User: The target is the C-type lectin domain of the Xenopus laevis C-type lectin domain family 3 member A homolog, and the binder is a nanobody.

Target: IHKKCYLSFEETKHFHEANEDCIAKGGTLAIPRDSEENNALRDYGKKSLHGSGEFWLGINDMVNEGKFVDVNGVAITYFNWERIPKGGKRKNCALLNQASQGKWVDEVCRSLKKYICE

Starting nanobody: QVQLQESGGGLVQAGGSLRLSCAASAADITFRYMGWYRQAPGKERAAAAAASLNGQTWAADSVKGRFTISRDNAKNTVYLQMNSLKPEDTAVYYCAAVALDPDGPEYWGQGTQVTVSS

How does the starting design sit?

Reply: It lies mostly against the target's loops. Numbering runs sequentially along each chain, not by an antibody scheme. In CDR1, R32 forms a salt bridge with target E65. Binder Y33, Y37, A50 and W58 gather around target I84, with W58 also covering F79 and W81. In CDR2, S52, N54 and Q56 hydrogen-bond to the target backbone at G66, E65 and F68, respectively. From CDR3, V98 rests on target K86 and P102 on G88.

All structures and outcomes here are computed, not measured, and come from assessing predicted interfaces. Each mutant is compared with the reference, the best design so far.

User: What happens with Y33→W, N54→R and P102→E?

Reply: This mutant comes out ahead in the prediction and becomes the reference. W33 keeps target I84 and P85 and trades G66 for F68, plausibly a good partner for its larger ring. R54 retains the bond to target E65's backbone and lies along G66 and K67. E102 leaves target G88 and only grazes K89 and R90. No single edit can be credited.

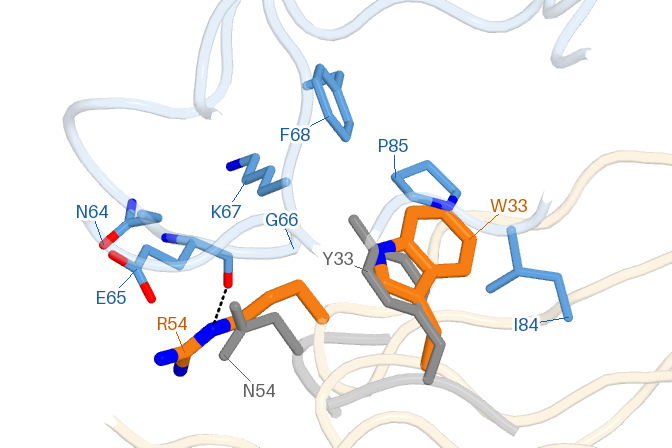
Y33→W and N54→R (old side chains gray, new orange) beside target E65, G66, K67, F68, I84 and P85 (blue). These views use one predicted model apiece and draw its polar contacts as dashes; the text counts only contacts that most of the models share.

User: And W58→F, in CDR2?

Reply: It ranks lower, so W58 stays. Phenylalanine still meets target F79 and W81 but loses R83 and I84. The smaller ring probably cannot span the whole patch.

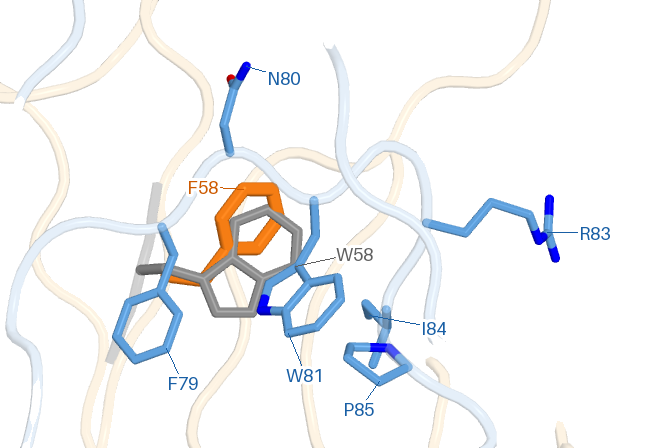
W58→F with target F79, W81, R83 and I84.

User: What about W33→Y, R54→N and A99→V?

Reply: The mutant is a poorer predicted binder. Y33 gives up target F68 for G66, and N54 keeps its bond to E65 but no longer covers G66. Position 99, in CDR3, has no lasting target contact either way. This suggests value in the W33 and R54 pair, though A99→V clouds the comparison.

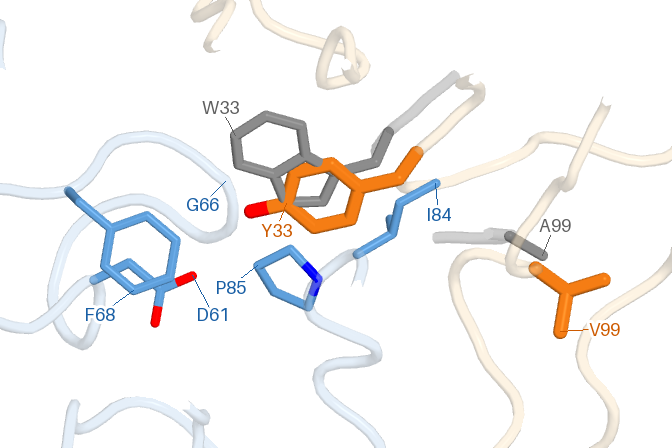
W33→Y and A99→V, with target G66, F68, I84 and P85.

User: How does L53→I do?

Reply: It ranks higher and is carried forward. Neither side chain holds a steady contact with the target, but neighboring R54 gains a hydrogen bond to target N64. The branched isoleucine may help by adjusting CDR2's shape.

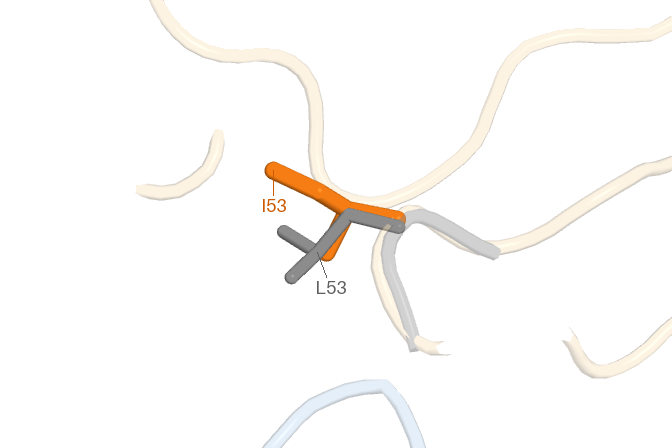
L53→I, with no target residue close enough to draw.

User: And P105→T, in CDR3?

Reply: This gives a better predicted binder and a new reference. Position 105 makes no consistent target contact before or after. Elsewhere, binder R32 gains a salt bridge with target D61 and switches a backbone hydrogen bond from K86 to K91, while binder L100 settles against E65. Removing the rigid proline may let the loops rearrange.

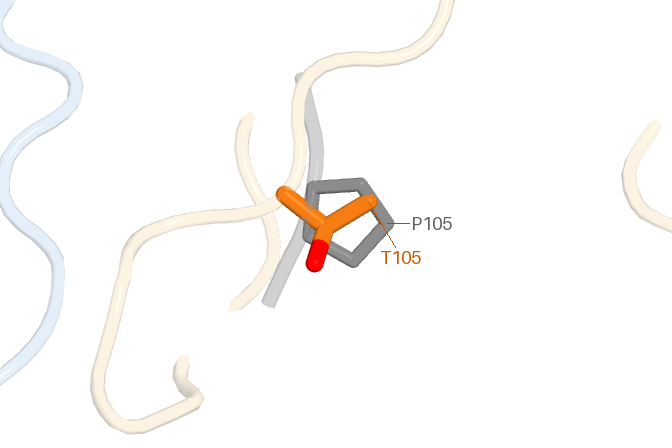
P105→T, with no target residue within drawing range.

User: What does W58→F do on this reference?

Reply: It comes out behind in the prediction again. F58 keeps target F79, W81 and I84 and adds P85, but loses R83. Binder R32 also lets go of target D61 and K91. R83 is lost in both phenylalanine mutants, suggesting that tryptophan's reach matters.

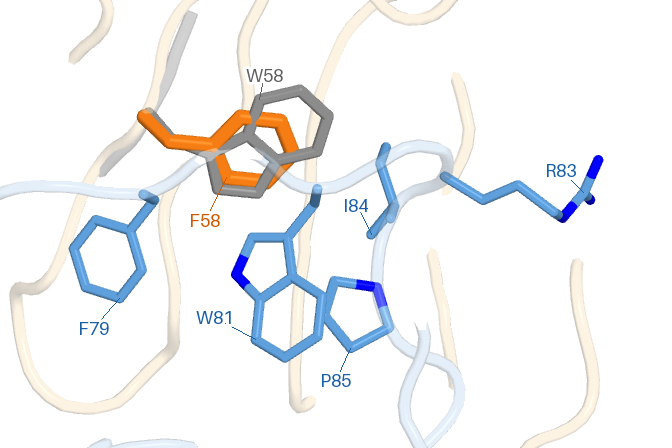
W58→F among target F79, W81, R83, I84 and P85.

User: What about G35→E, in CDR1?

Reply: The mutant ranks far lower. G35 just brushes target I84, and with glutamate the model cannot place the nanobody reliably, so there are no new contacts to read. A long, charged side chain probably fits badly beside that hydrophobic residue.

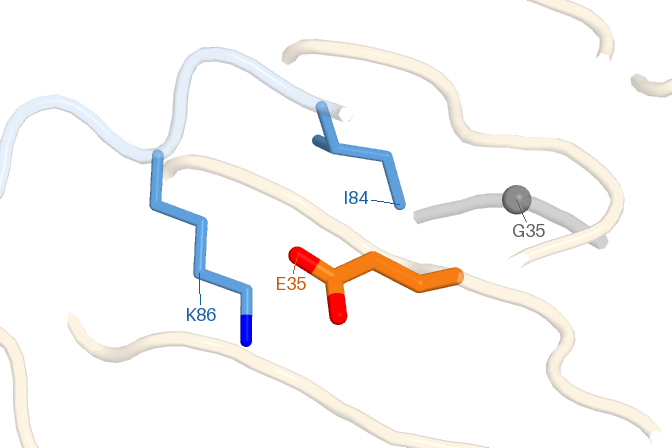
G35→E near target I84 and K86.

User: And I53→N with L100→R?

Reply: The prediction comes out about level, and the reference stands. Either residue at 53 only skims target E65 and G66. R100 loses leucine's contact with E65 and finds no steady partner. Binder R32 releases target D61 and K91 but picks up K86's backbone, and binder E106 lies against K86, so gains may offset losses.

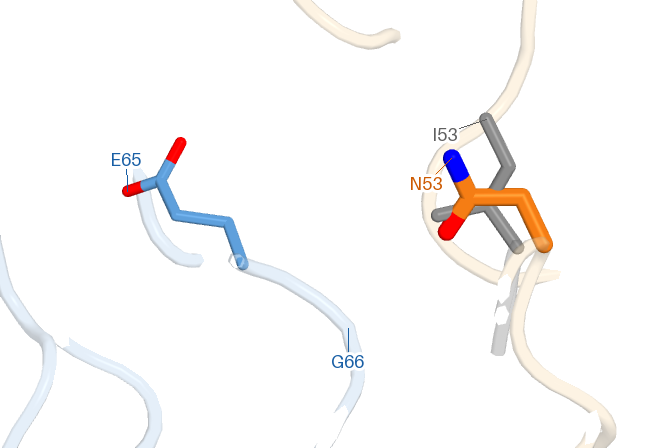
I53→N beside target E65 and G66.

User: How do W33→V and E106→S fare?

Reply: Together they make a poorer predicted binder. Valine keeps target I84 but loses F68 and P85. Serine cannot replace the salt bridges from E106, in CDR3, to target R83 and K86. Binder R32 also loses its bridge to target E65. Lost bulk, lost charge or both could be responsible.

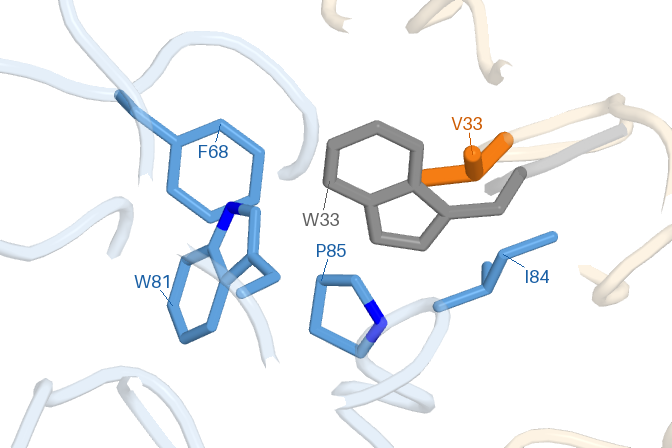
W33→V with target F68, I84 and P85.

User: What about E102→L and G104→A?

Reply: This CDR3 pair ranks lower. E102's salt bridge with target R90 goes, and L102 instead makes a backbone-to-backbone hydrogen bond with K89. A104 presses on target K86, which glycine hardly reached. Binder R32 and R54 lose polar contacts too. Removing an acid beside a basic loop is a plausible cost, but it is not isolated.

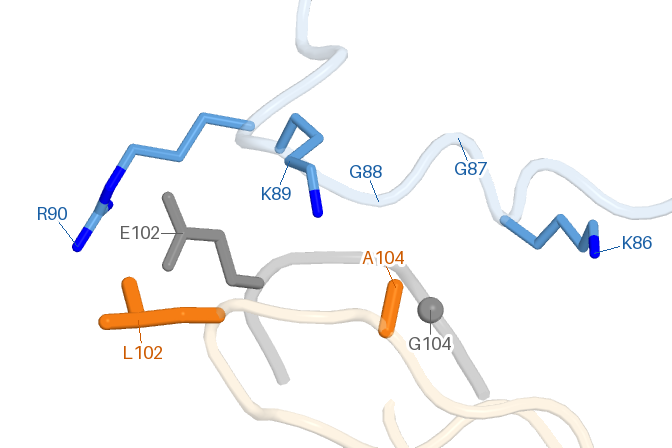
E102→L and G104→A along target K86 to R90.

User: And R32→K, S52→Q and E106→L?

Reply: The mutant falls far behind in the prediction, with no dependable placement on the target. In the reference, R32 pairs with target D61 and E65, S52 bonds to G66's backbone, and E106 pairs with R83 and K86. Glutamine may crowd G66, and leucine cannot form salt bridges, but the edits' effects cannot be separated.

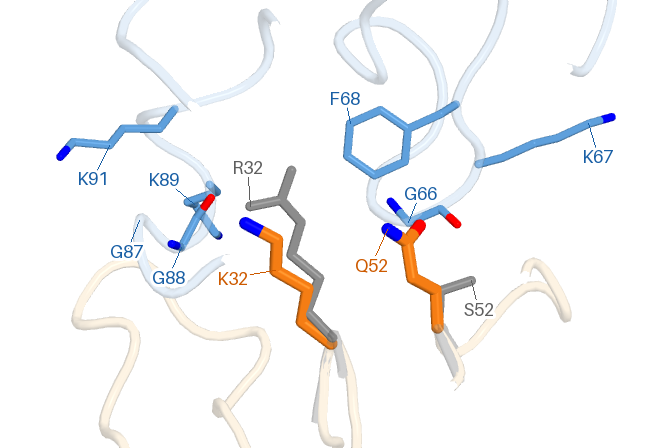
R32→K and S52→Q laid onto the earlier design's pose, near target G66, K67, G88 and K91.

User: What about R32→K with T57→G?

Reply: This one ranks higher and becomes the reference. K32 preserves the salt bridges with target D61 and E65 and the bond to G88's backbone. It drops the bond to K91 but nestles against G66 and G88. Position 57, in CDR2, scarcely meets target F79 either way. Lysine evidently can serve this acidic site, although the gain could come from either edit.

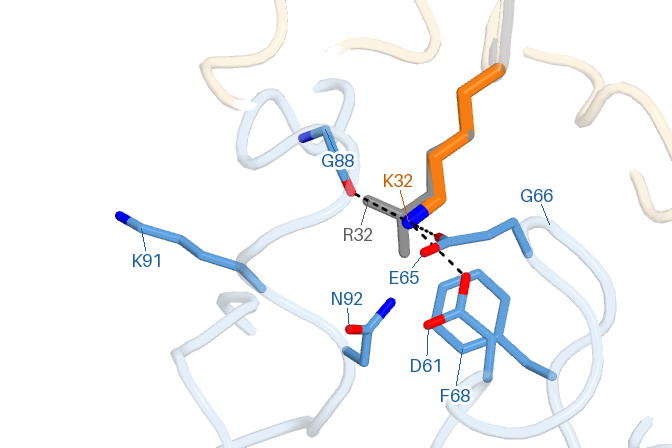
R32→K with target D61, E65, G66, G88 and K91.

User: How about Q56→G, E102→M and G104→A?

Reply: The result is a much poorer predicted binder, and its pose shifts. Q56 lay against target K67, F68 and F79 and bonded to the backbones of F68 and I76, whereas glycine only grazes G66. M102 loses target R90, A104 leans on K86, and binder K32 loses D61. Stripping away the glutamine probably removes an anchor, though the other edits may contribute.

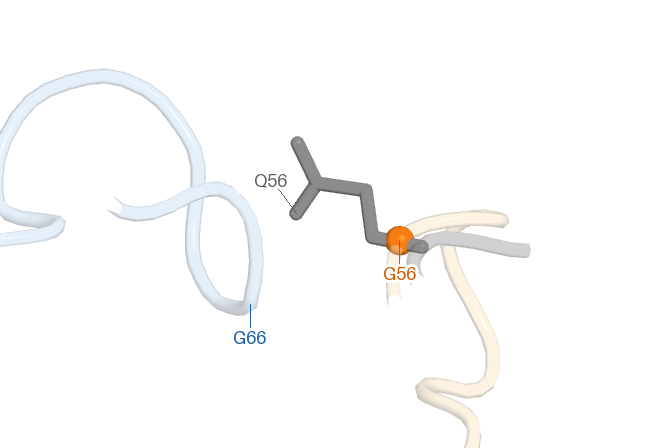
Q56→G near target G66, with the old binder laid onto the new pose.

User: And K32→F, R54→K and D103→L?

Reply: They rank far lower, and no trustworthy pose emerges. Phenylalanine cannot replace K32's salt bridges with target D61 and E65, nor leucine the bridge from binder D103 to target R90. Those lost charges are a likely cause. R54 lay along target N64, G66 and K67, and what lysine would do there alone is unknown.

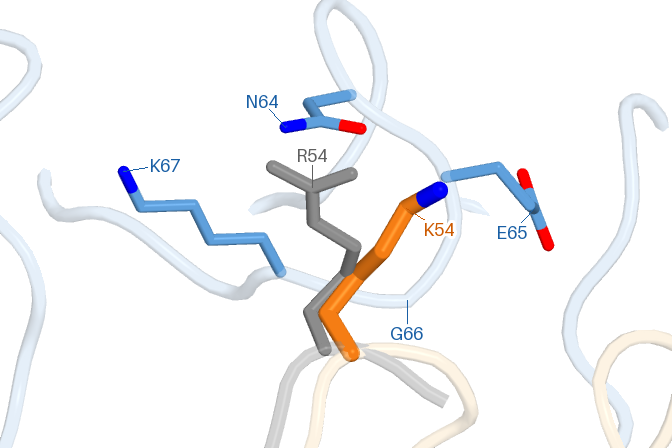
R54→K beside target N64, E65, G66 and K67.

User: What does A50→F do, in CDR2?

Reply: It comes out far behind in the prediction. Alanine touches only target I84, while phenylalanine reaches W81, R83, I84 and P85. But binder W58 loses target R83 and I84, and binder A47 loses R83. The added ring appears to displace useful neighbors, so broader contact at one position need not improve the interface.

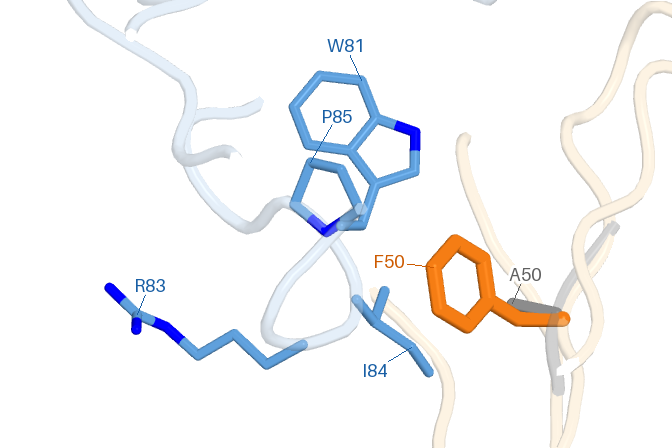
A50→F against target W81, R83, I84 and P85.

User: And K32→I with A50→G?

Reply: That mutant ranks much lower. I32 rests on target E65 and G66 but makes no salt bridges, and G50 loses hold of I84. In CDR3, L100 also loses target K89, and D103 its bridge to R90. Both the missing charge and the missing methyl group could matter.

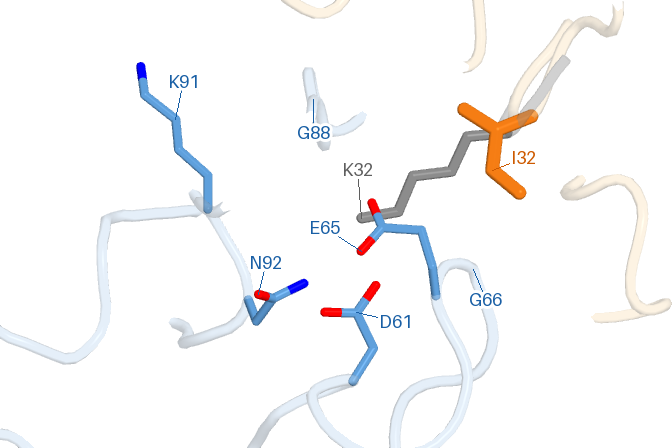
K32→I with target D61, E65, G66 and G88.

User: What about L100→R alone?

Reply: It is a poorer predicted binder. Leucine lies against target E65 and K89, while arginine again finds no stable partner. Binder K32 also loses its bridge to target D61 and its backbone bond to G88. Arginine seems to offer nothing here despite the nearby acid. The earlier level result included I53→N and a different reference, either of which might have masked a cost.

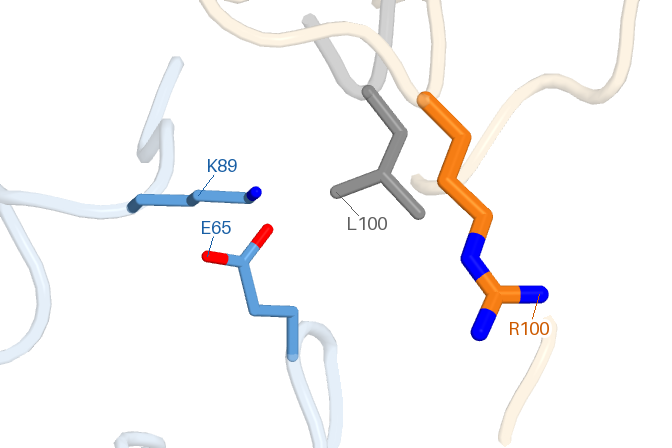
L100→R near target E65 and K89.

User: How does R54→W compare?

Reply: It ranks lower. Tryptophan covers the same target residues, N64, G66 and K67, and adds a bond to E65's backbone, so local contacts do not explain the drop. The cost may be indirect, since binder K32 loses its bridge to target D61 and its backbone bond to G88.

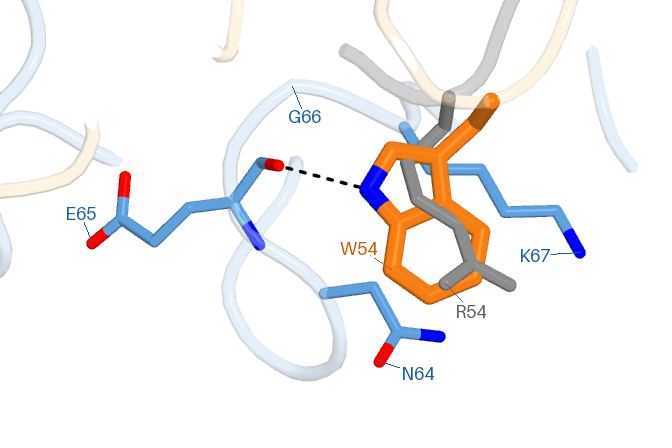
R54→W along target N64, E65, G66 and K67.

User: And G35→P, R54→Y and V98→T?

Reply: This mutant lands far behind in the prediction, in a shifted pose. P35 pushes against target I84, Y54 keeps arginine's partners, and T98 loses K86. Binder K32 loses target D61 and G88, and binder K64 comes near the like-charged target K103. Crowding at 35 would fit the glutamate result, but it is not isolated here.

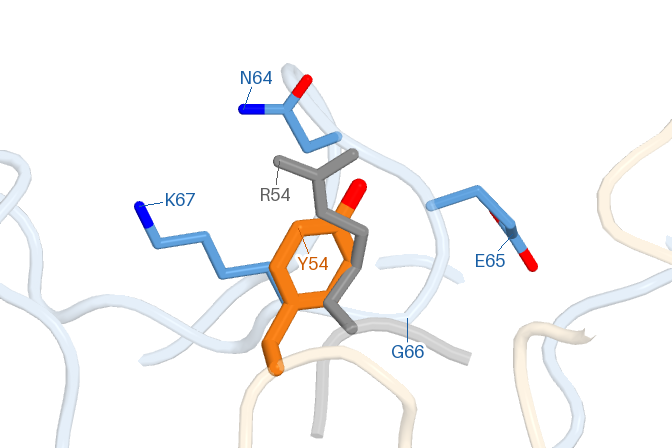
R54→Y next to target N64, E65, G66 and K67.

User: Which design is best overall?

Reply: The reference carrying R32→K, Y33→W, L53→I, N54→R, T57→G, P102→E and P105→T. It ranks far higher than the start, and its interface is predicted with confidence.

Final nanobody: QVQLQESGGGLVQAGGSLRLSCAASAADITFKWMGWYRQAPGKERAAAAAASIRGQGWAADSVKGRFTISRDNAKNTVYLQMNSLKPEDTAVYYCAAVALDEDGTEYWGQGTQVTVSS

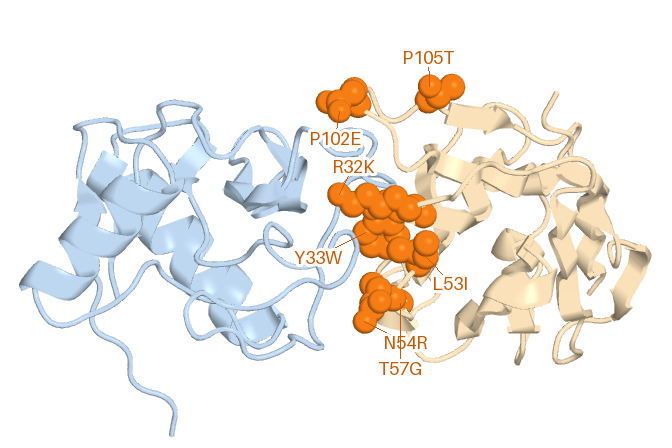
The final complex, with the target pale blue, the binder pale orange and side chains that differ from the start as orange spheres.

User: What does this target want from a binder?

Reply: The predictions favor large aromatics around the target's hydrophobic patch: W33 on F68, I84 and P85, and W58 across F79, W81, R83 and I84. Binder Y37 also holds I84, while A50 and G35 beside it seem to need to stay small.

Around that patch, they favor complementary charges. Lysine or arginine at binder position 32 meets target D61 and E65. The acidic E102, D103 and E106 of CDR3 face target R90, R83 and K86, and framework D61 pairs with target K103. Much of the support for these charges comes from combined edits.

In CDR2, the favored set is S52 and Q56 bonding to the target's backbone, with R54 along N64, G66 and K67. Leucine suits binder position 100, and I53 and T105 appear to help indirectly.

The predictions argue against bulk at 35 or 50, smaller residues at 33, 56 or 58, aromatics at 54, and uncharged replacements for the salt-bridge partners. Edits that pull position 32 away from target D61 usually rank lower, even when their own contacts look good.